Client: Here are the two sequences, numbered sequentially along each chain. The target is the small subunit of nitrite reductase (NADH):
MENNWIAIGHIDDIPLRGARCVKTPQGKIAVFRTAENEVFAIEDHCPHKGGPLSQGIVHGKAVTCPLHNWVISLESGKALGADEGAVATIDIRNEAGALSIRLTHQMMAAAE
The binder is a nanobody, and this is its starting design:
QVQLVESGGGLVQPGGSLRLSCAASGFTVSEYWFNWYRQVPGQGLEWVTSISKDGRLRYADSVKGRFTVSRDNPKSTVSLQMNSLKPEDTGVYYCMAINLGYDSVLHWGQGTQVTVSS

The predicted pose of the binder on its target:
């Protein structure tokens, strides 16, 4: 029921073809910026052995995990090609460069 | 140690005003985006307003024209002036700070209660 939009910063805070993380008690969320200034947010935990997707190679709308080269769609969170697995996607808004992500109450309340 | 502390809440009649303050310590306040949220019993957190590190202001439609957010970086505070208060504004108000380029942690205060009732 409760999905809360959290203002996290500006798109300029994220390197082109790179990512920044938002740390929550439930884990890290990787916020990616593509070469075309599109933004995507996904769980920073590769389906294969938990590699940090935020440190991966961004190409198009995908990221290649640094540990075992799984390619994960930034739009869907799903592994591409012959690989199987997915990470959660988090809704993200870009309003004239101002970025917001939608977190659950539990993800925010554990900040205590 | 990073800390945010809200103050200024209380009981007020409809049409009244309150000024909330968020006192920050343990980080360079000028580099952070600040947000105010409120939580009504039985509902989730509702975004109220944001102020960027550069002073850009954003407001939820439900408070636009009535609430004003401001920051005072030398005093390490962010303030929320709430005018023309309505019973619907009742809730616990939280400030939150984040800097994506630095520590990437959501820093939350403990909240301050605002009650608007006749």
């Amino acid at each position: 029921m409760e999905n809360n939009w959290i203002a996290i910063g500006h798109i300029d805070d994220i390197p082109l073809r790179g990512a920044r993380c938002v740390k929550t008690p439930q884990g890290k969320i990787a916020v990616f910026r593509t070469a075309e200034n599109e933004v995507f947010a996904i769980e920073d935990h590769c389906p294969h052995k938990g590699g940090p997707l935020s440190q991966g190679i961004v190409h198009g709308k995908a990221v290649t995990c640094p540990l075992h080269n799984w390619v994960i769609s930034l739009e869907s969170g799903k592994a591409l090609g012959a690989d199987e697995g997915a990470v959660a996607t988090i809704d993200i808004r870009n309003e004239a460069g101002a970025l917001s992500i939608r977190l659950t109450h539990q993800m925010m309340a554990a900040a205590e | 140690q990073v800390q945010l502390v809200e103050s200024g809440g209380g009981l007020v009649q409809p049409g009244g005003s309150l000024r909330l303050s968020c006192a920050a310590s343990g980080f360079t306040v000028s580099e952070y985006w600040f947000n105010w949220y409120r939580q009504v019993p039985g509902q989730g957190l509702e975004w109220v307003t944001s102020i960027s590190k550069d002073g850009r202001l954003r407001y939820a439609d439900s408070v636009k024209g009535r609430f004003t957010v401001s920051r005072d970086n030398p005093k390490s505070t962010v303030s929320l002036q709430m005018n023309s208060l309505k019973p619907e504004d009742t809730g616990v108000y939280y400030c939150m700070a984040i800097n994506l380029g630095y520590d990437s942690v959501l820093h939350w205060g403990q909240g301050t209660q605002v009650t608007v009732s006749s």
What does the site look like?

Consultant: Much of it is two target strands, W5 to H10 and R20 to K23, with loop residues such as N4, I14, M108 and A111 around them. I6, A7, I8 and V22 offer apolar surface, while D13, R20 and K23 bring charge. The binder meets it mainly through CDR1, CDR3 and a few framework residues. Both the structures and the binding effects discussed here are computed estimates, and no experiment has tested them.

Client: Start with CDR3, S to F at position 104. What does the serine do?

Consultant: S104 packs against the target's C21 and V22. Its side chain hydrogen-bonds to the backbone of C21, and its own backbone pairs with that of K23. With phenylalanine, predicted affinity falls, so the starting design remains the current lead. The model gives no placement of F104 reliable enough to read. A likely reason is bulk: a large aromatic ring replaces a small polar side chain in a close-packed spot.

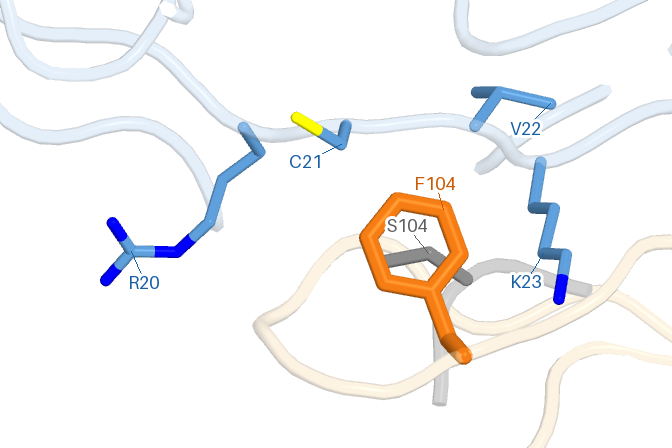
S to F at position 104, with the target's R20, C21, V22 and K23 drawn; the old side chain is gray, the new one orange and the target's residues blue. Here and below, any dashes link polar atoms that lie close in one sampled model; the text goes by what most predictions agree on, which may be fewer bonds.

Client: Next, a double replacement: S to E at position 50 in CDR2 and L to D at position 100 in CDR3. What is there beforehand?

Consultant: S50 only grazes the target's A7. L100 does more, packing on I8, D13 and R20. The pair is predicted to bind about as well as the current lead, and it is not carried forward. E50 still only grazes A7, while D100 now lies near D13, a like charge. L45, N99 and G101 gain backbone hydrogen bonds to the target, which may offset the packing lost by W33, S104 and L106.

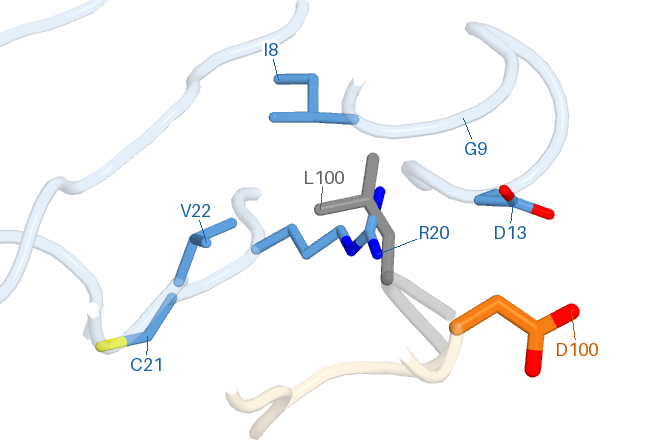
L to D at position 100, with the target's I8, G9, D13, R20, C21 and V22 drawn.

Client: In CDR1, take W to L at position 33. What does the tryptophan touch?

Consultant: W33 packs on the target's G9 and H10. With leucine in its place, predicted affinity rises by a large margin, and L33 joins the current lead. The new side chain packs on A7 and I8 instead. A plausible reading is that a mid-sized aliphatic group suits this small apolar patch better than a broad aromatic one. S104 loses its packing on C21, evidently at no great predicted cost.

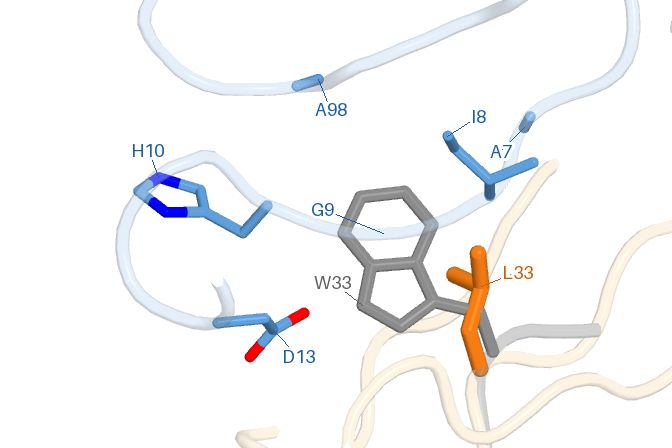
W to L at position 33, with the target's A7, I8, G9, H10, D13 and A98 drawn.

Client: Then S to A at position 52 in CDR2, together with V to I at position 105 in CDR3?

Consultant: S52 has no steady contact with the target, and V105 packs on K23. This round gives a better predicted binder, so both replacements are carried forward. A52 still touches nothing on the target, and I105 keeps the packing on K23. The binder's R56 also gains a hydrogen bond to H10. Isoleucine's extra bulk may help cover the carbon chain of K23, but the two replacements can't be separated.

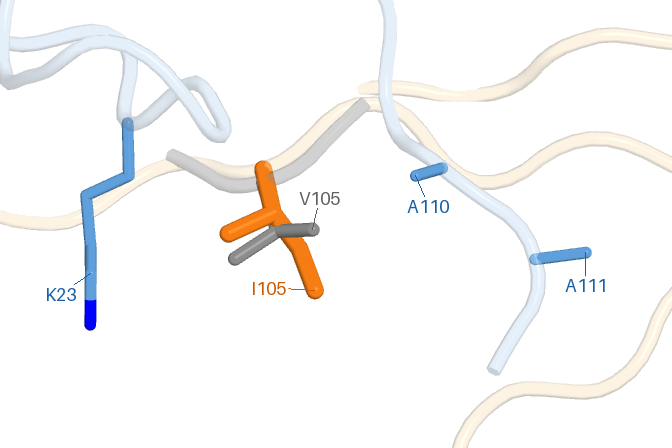
V to I at position 105, with the target's K23, A110 and A111 drawn.

Client: What about S to G at position 50 with L to I at position 106?

Consultant: S50 still only grazes A7. L106, in CDR3, packs on the target's I6 and V22. The double replacement ranks lower in predicted binding, and the current lead stands. G50 loses the slight touch on A7, I106 keeps V22 but not I6, and D103 no longer packs on K23. Isoleucine is as greasy as leucine but branches differently, so shape rather than polarity may be what matters here.

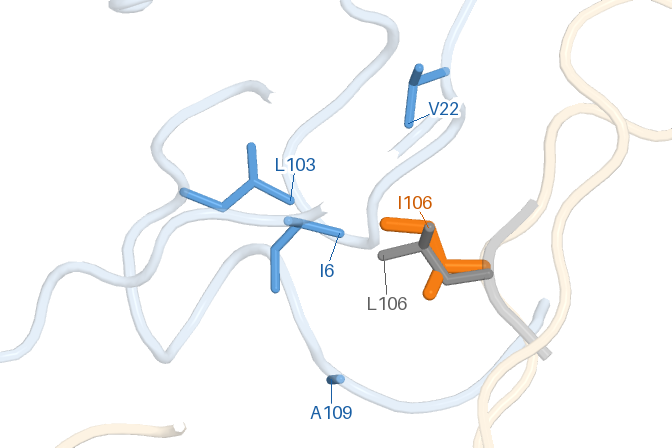
L to I at position 106, with the target's I6, V22, L103 and A109 drawn.

Client: Back to position 33, now L to N, alongside Y to S at position 102 in CDR3?

Consultant: In the current lead, L33 packs on A7 and I8, and Y102 packs on R20. Together the replacements make a far poorer predicted binder, so neither is kept. N33 makes only slight contact with I8, G9 and D13, and S102 has no steady contact. D103 also loses its salt bridge with K28. A polar amide probably suits the apolar A7 and I8 poorly, though the loss of the tyrosine may contribute too.

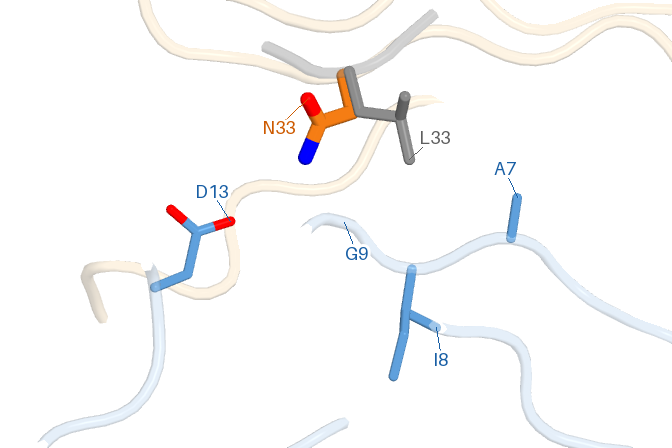
L to N at position 33, with the target's A7, I8, G9 and D13 drawn.

Client: And L to T at position 100 with S to L at position 104?

Consultant: L100 packs on I8, D13, I14 and R20. S104 makes backbone hydrogen bonds with C21 and K23, plus one from its side chain to the backbone of C21. With both replaced, predicted affinity drops steeply, and the current lead is unchanged. Neither new residue has a placement that can be trusted, so the contacts don't explain the result. Threonine does offer less greasy surface than leucine, and leucine can't make serine's side-chain hydrogen bond.

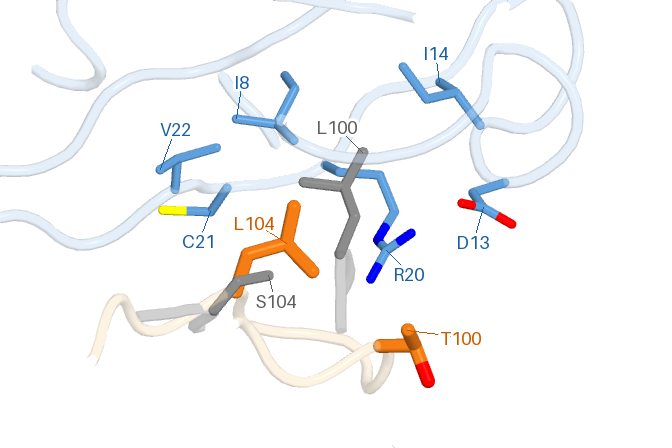
L to T at position 100 and S to L at position 104, with the target's I8, D13, I14, R20, C21 and V22 drawn.

Client: Try position 100 as L to K, with G to W at position 101.

Consultant: L100 has the same four neighbors as before, and G101 pairs backbone to backbone with C21. This combination is predicted to bind much worse and is dropped. Again the model can't place either new side chain with confidence. One possible reason is that lysine puts a charge where leucine met I8 and I14, while tryptophan adds great bulk next door. Which matters more is unknown.

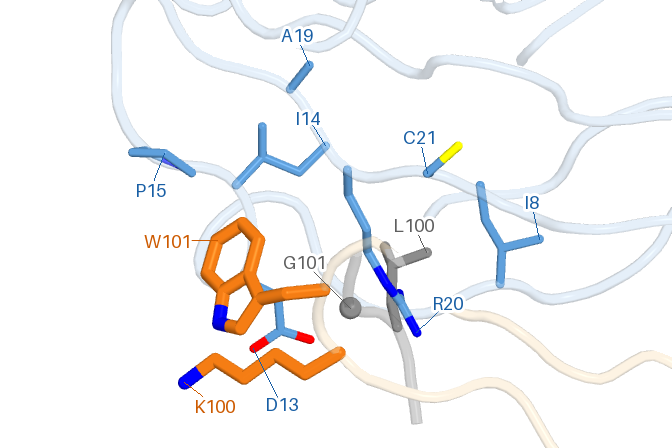
L to K at position 100 and G to W at position 101, with the target's I8, D13, I14, P15, A19, R20 and C21 drawn.

Client: Next, Y to V at position 102 and S to E at position 104?

Consultant: Y102 packs on R20, and S104 holds its hydrogen bonds to C21 and K23. The result is a far poorer predicted binder, so the current lead stays. V102 has no steady contact, and E104 only brushes C21 and K23. Farther away, Y37 loses its hydrogen bond to the backbone of A7, and R58 its packing on A98. Glutamate is larger than serine and charged, which may disturb this tight stretch.

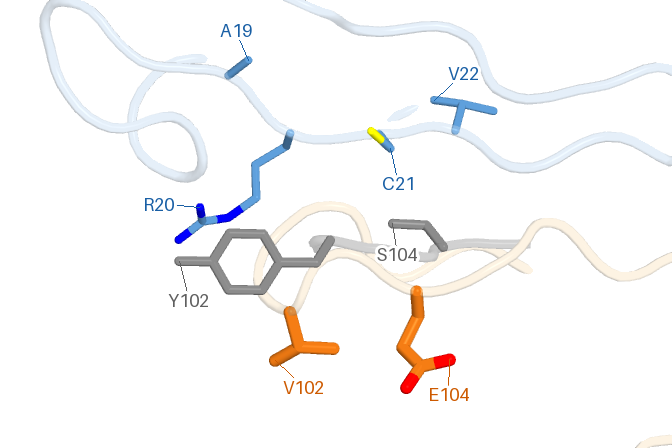
Y to V at position 102 and S to E at position 104, with the target's A19, R20, C21 and V22 drawn.

Client: D to S at position 103, with I back to V at position 105?

Consultant: D103 packs on K23 and forms a salt bridge with K28, while I105 packs on K23. Predicted affinity falls sharply, and neither replacement is carried forward. S103 makes only slight contact with C21, K23 and K28, and V105 barely reaches K23. Serine has no charge to pair with K28, a likely part of the loss. The smaller valine may add to it.

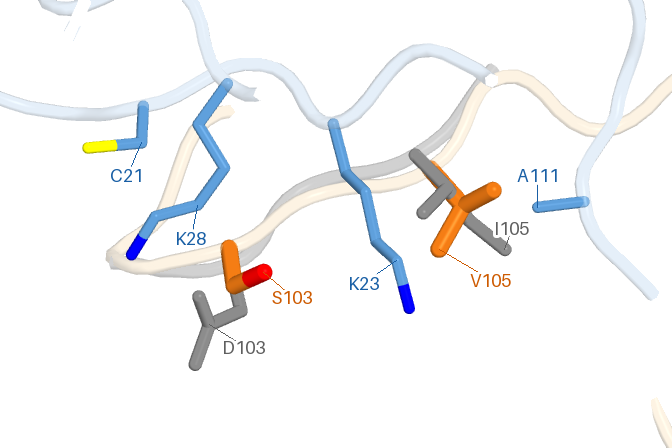
D to S at position 103 and I to V at position 105, with the target's C21, K23, K28 and A111 drawn.

Client: What of R to T at position 56 in CDR2 plus Y to L at position 102?

Consultant: R56 hydrogen-bonds to H10, and Y102 packs on R20. The pair ranks far lower in predicted binding, leaving the current lead in place. Neither T56 nor L102 keeps a steady contact. The hydrogen bonds of G101 and S104 to C21 go as well, as does D103's salt bridge with K28. Threonine is shorter than arginine and uncharged, which may explain the lost bond to H10, but the shares of the two replacements remain unclear.

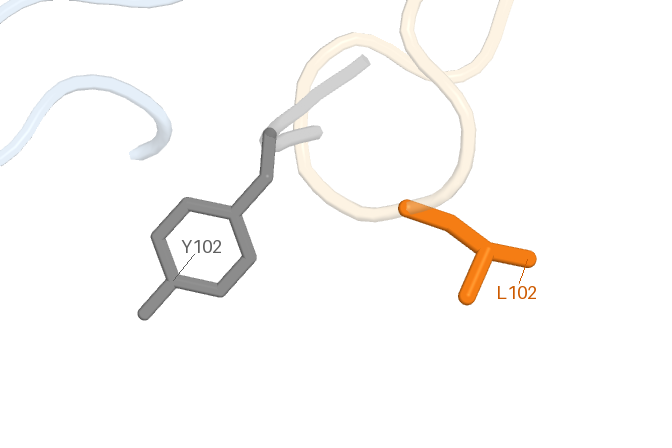
Y to L at position 102, with the old binder laid onto the new pose; no target residue is close enough to be drawn.

Client: Now G to I at position 101 with S to G at position 104?

Consultant: G101 pairs with the backbone of C21, and S104 has its hydrogen bonds to C21 and K23. This version is predicted to bind about equally well, so the current lead is kept. I101 packs on D13 and R20, and G104 retains only the backbone pairing with K23. R56 loses its bond to H10. The new packing may roughly balance the lost hydrogen bonds.

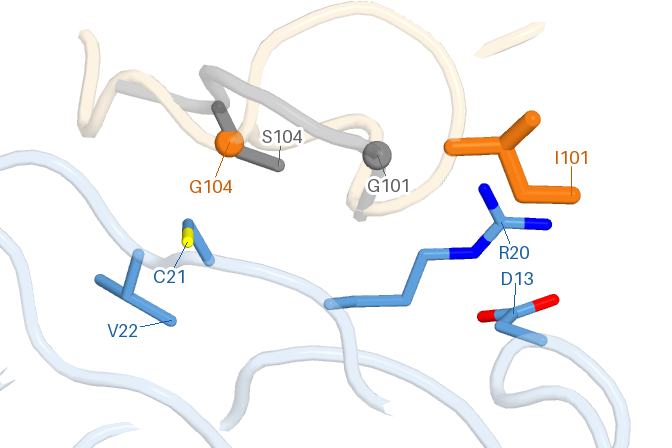
G to I at position 101 and S to G at position 104, with the target's D13, R20, C21 and V22 drawn.

Client: And the same S to G at position 104, but with F to M at position 34 in CDR1?

Consultant: F34 has no steady contact with the target, and S104 is as just described. Here predicted affinity rises, and both replacements enter the current lead. M34 touches nothing on the target either. G104 keeps its backbone bond with K23, and L45 gains one with N4, but the bonds from R56 to H10 and from G101 to C21 disappear. The contacts don't clearly account for the gain, and neither replacement can claim it alone.

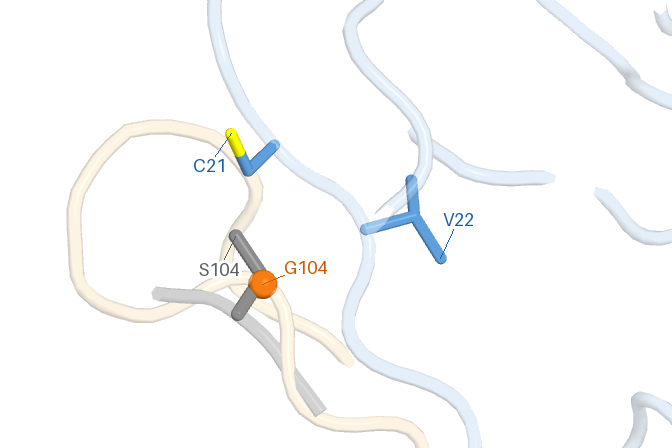
S to G at position 104, with the target's C21 and V22 drawn.

Client: R to I at position 58 in CDR2, with L to S at position 100?

Consultant: R58 packs on A98, and L100 on I8, D13, I14 and R20. With both changed, the nanobody is predicted to bind much worse, and the current lead holds. The whole pose shifts. I58 has no steady contact, S100 only grazes D13 and R20, and the salt bridge between the binder's K53 and D13 is lost. Serine is small and polar, so it probably can't replace leucine's apolar packing.

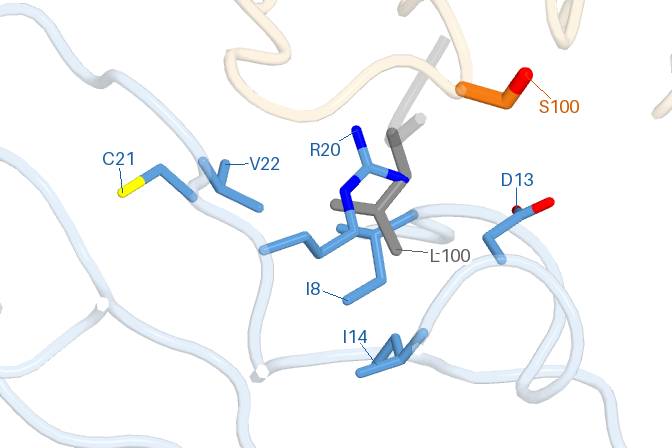
L to S at position 100, with the target's I8, D13, I14, R20, C21 and V22 drawn.

Client: T to I at position 28, in CDR1?

Consultant: T28 has no steady contact with the target. The replacement leaves predicted affinity essentially level, so it isn't adopted. I28 makes no steady contact either, which fits the flat result.

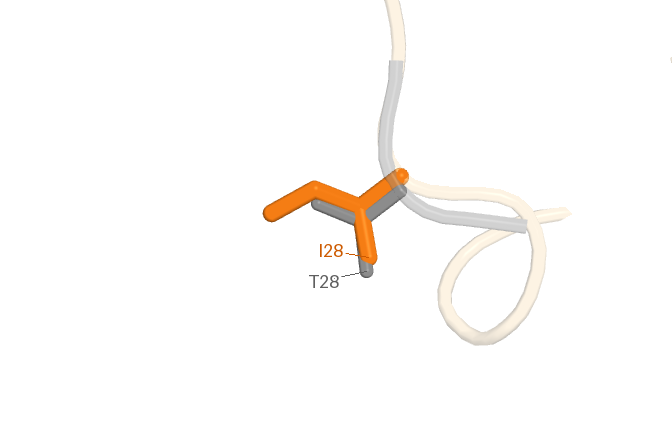
T to I at position 28; no target residue is close enough to be drawn.

Client: Then G to I at position 101 by itself?

Consultant: In the current lead, G101 only grazes D13 and R20. Alone, the isoleucine makes no real difference to predicted binding, and the glycine stays. I101 packs on D13 and R20, but L100 loses its packing on I8 and I14. The gain and the loss may cancel.

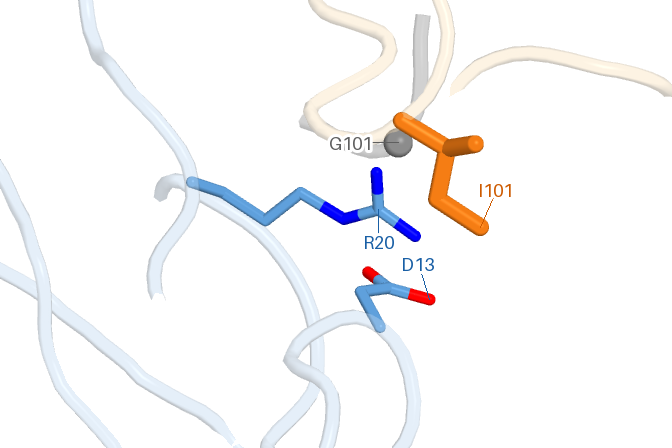
G to I at position 101, with the target's D13 and R20 drawn.

Client: And that replacement combined with Y to R at position 102?

Consultant: G101 is as before, while Y102 no longer has a steady contact in the current lead. The pair comes out level in predicted affinity and isn't carried forward. I101 again packs on D13 and R20, R102 touches nothing steadily, and L100 loses I14. With no contact at position 102 before or after, a flat result is unsurprising.

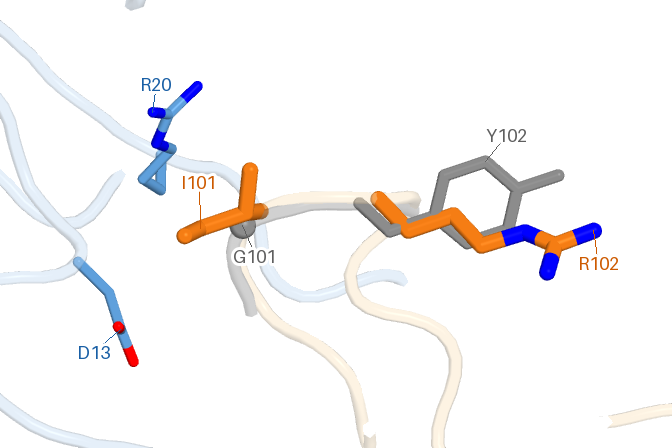
G to I at position 101 and Y to R at position 102, with the target's D13 and R20 drawn.

Client: R to K at position 56, with L to E at position 100?

Consultant: R56 only grazes H10 now, and L100 packs on I8, D13, I14 and R20. This is a far poorer predicted binder, and the current lead stays. K56 has no steady contact, the pose shifts, and K53 loses its salt bridge with D13. E100 sits near D13, so repulsion between like charges is a likely contributor.

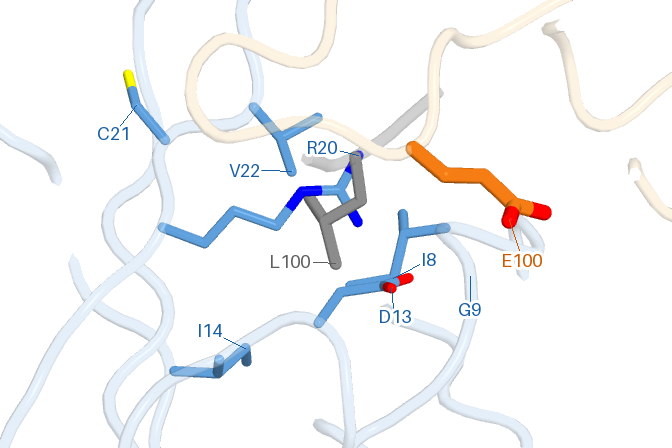
L to E at position 100, with the target's I8, G9, D13, I14, R20, C21 and V22 drawn.

Client: So which design is best overall?

Consultant: The one carrying L33, M34, A52, G104 and I105. It is a far better predicted binder than the starting design, and its modeled interface is a confident one:
QVQLVESGGGLVQPGGSLRLSCAASGFTVSEYLMNWYRQVPGQGLEWVTSIAKDGRLRYADSVKGRFTVSRDNPKSTVSLQMNSLKPEDTGVYYCMAINLGYDGILHWGQGTQVTVSS

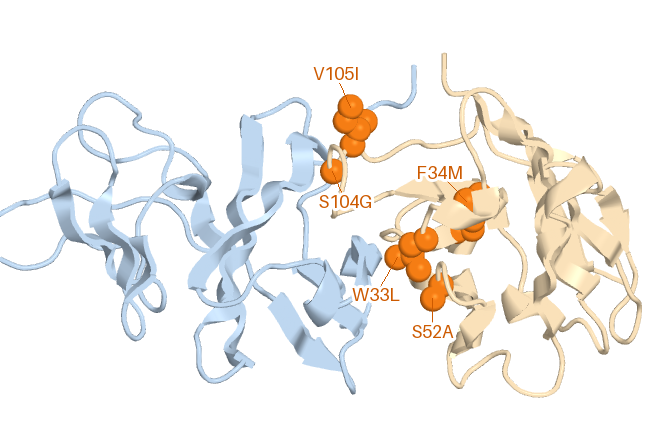
The whole final complex, with the target in pale blue, the binder in pale orange, and the side chains that differ from the start as orange spheres.

Client: What does this target want from a binder, then?

Consultant: The predictions favor a mid-sized aliphatic residue at position 33, against A7 and I8. Tryptophan ranks well below leucine there, and asparagine does badly in a double replacement. They also favor leucine at position 100, among I8, D13, I14 and R20. Threonine, lysine, serine and glutamate all accompany steep predicted losses, though always with a partner, and aspartate came out level in the starting design.

Client: And the rest of CDR3?

Consultant: Keep position 104 small. Phenylalanine alone is predicted to hurt, and leucine and glutamate fare badly in pairs, while glycine is tolerated or better in its pairs. Isoleucine at 105 over K23 and leucine at 106 against V22 look favorable, with less certainty. Isoleucine at 101 is neutral. At 102, losing the tyrosine goes with large predicted losses while it packs on R20, but arginine is harmless once that contact is gone.

Client: What about charge and the framework?

Consultant: K53 opposite D13 looks worth keeping, since its salt bridge disappears in two of the steep predicted losses. D103 paired with K28 in earlier leads, but that bridge isn't among the final contacts, so its value is less sure. Y37, L45 and W108 support the edge around I6, A7, N4 and M108 to A111, and none of them was replaced. Above all, avoid acidic residues near D13 and polar ones against the apolar strand.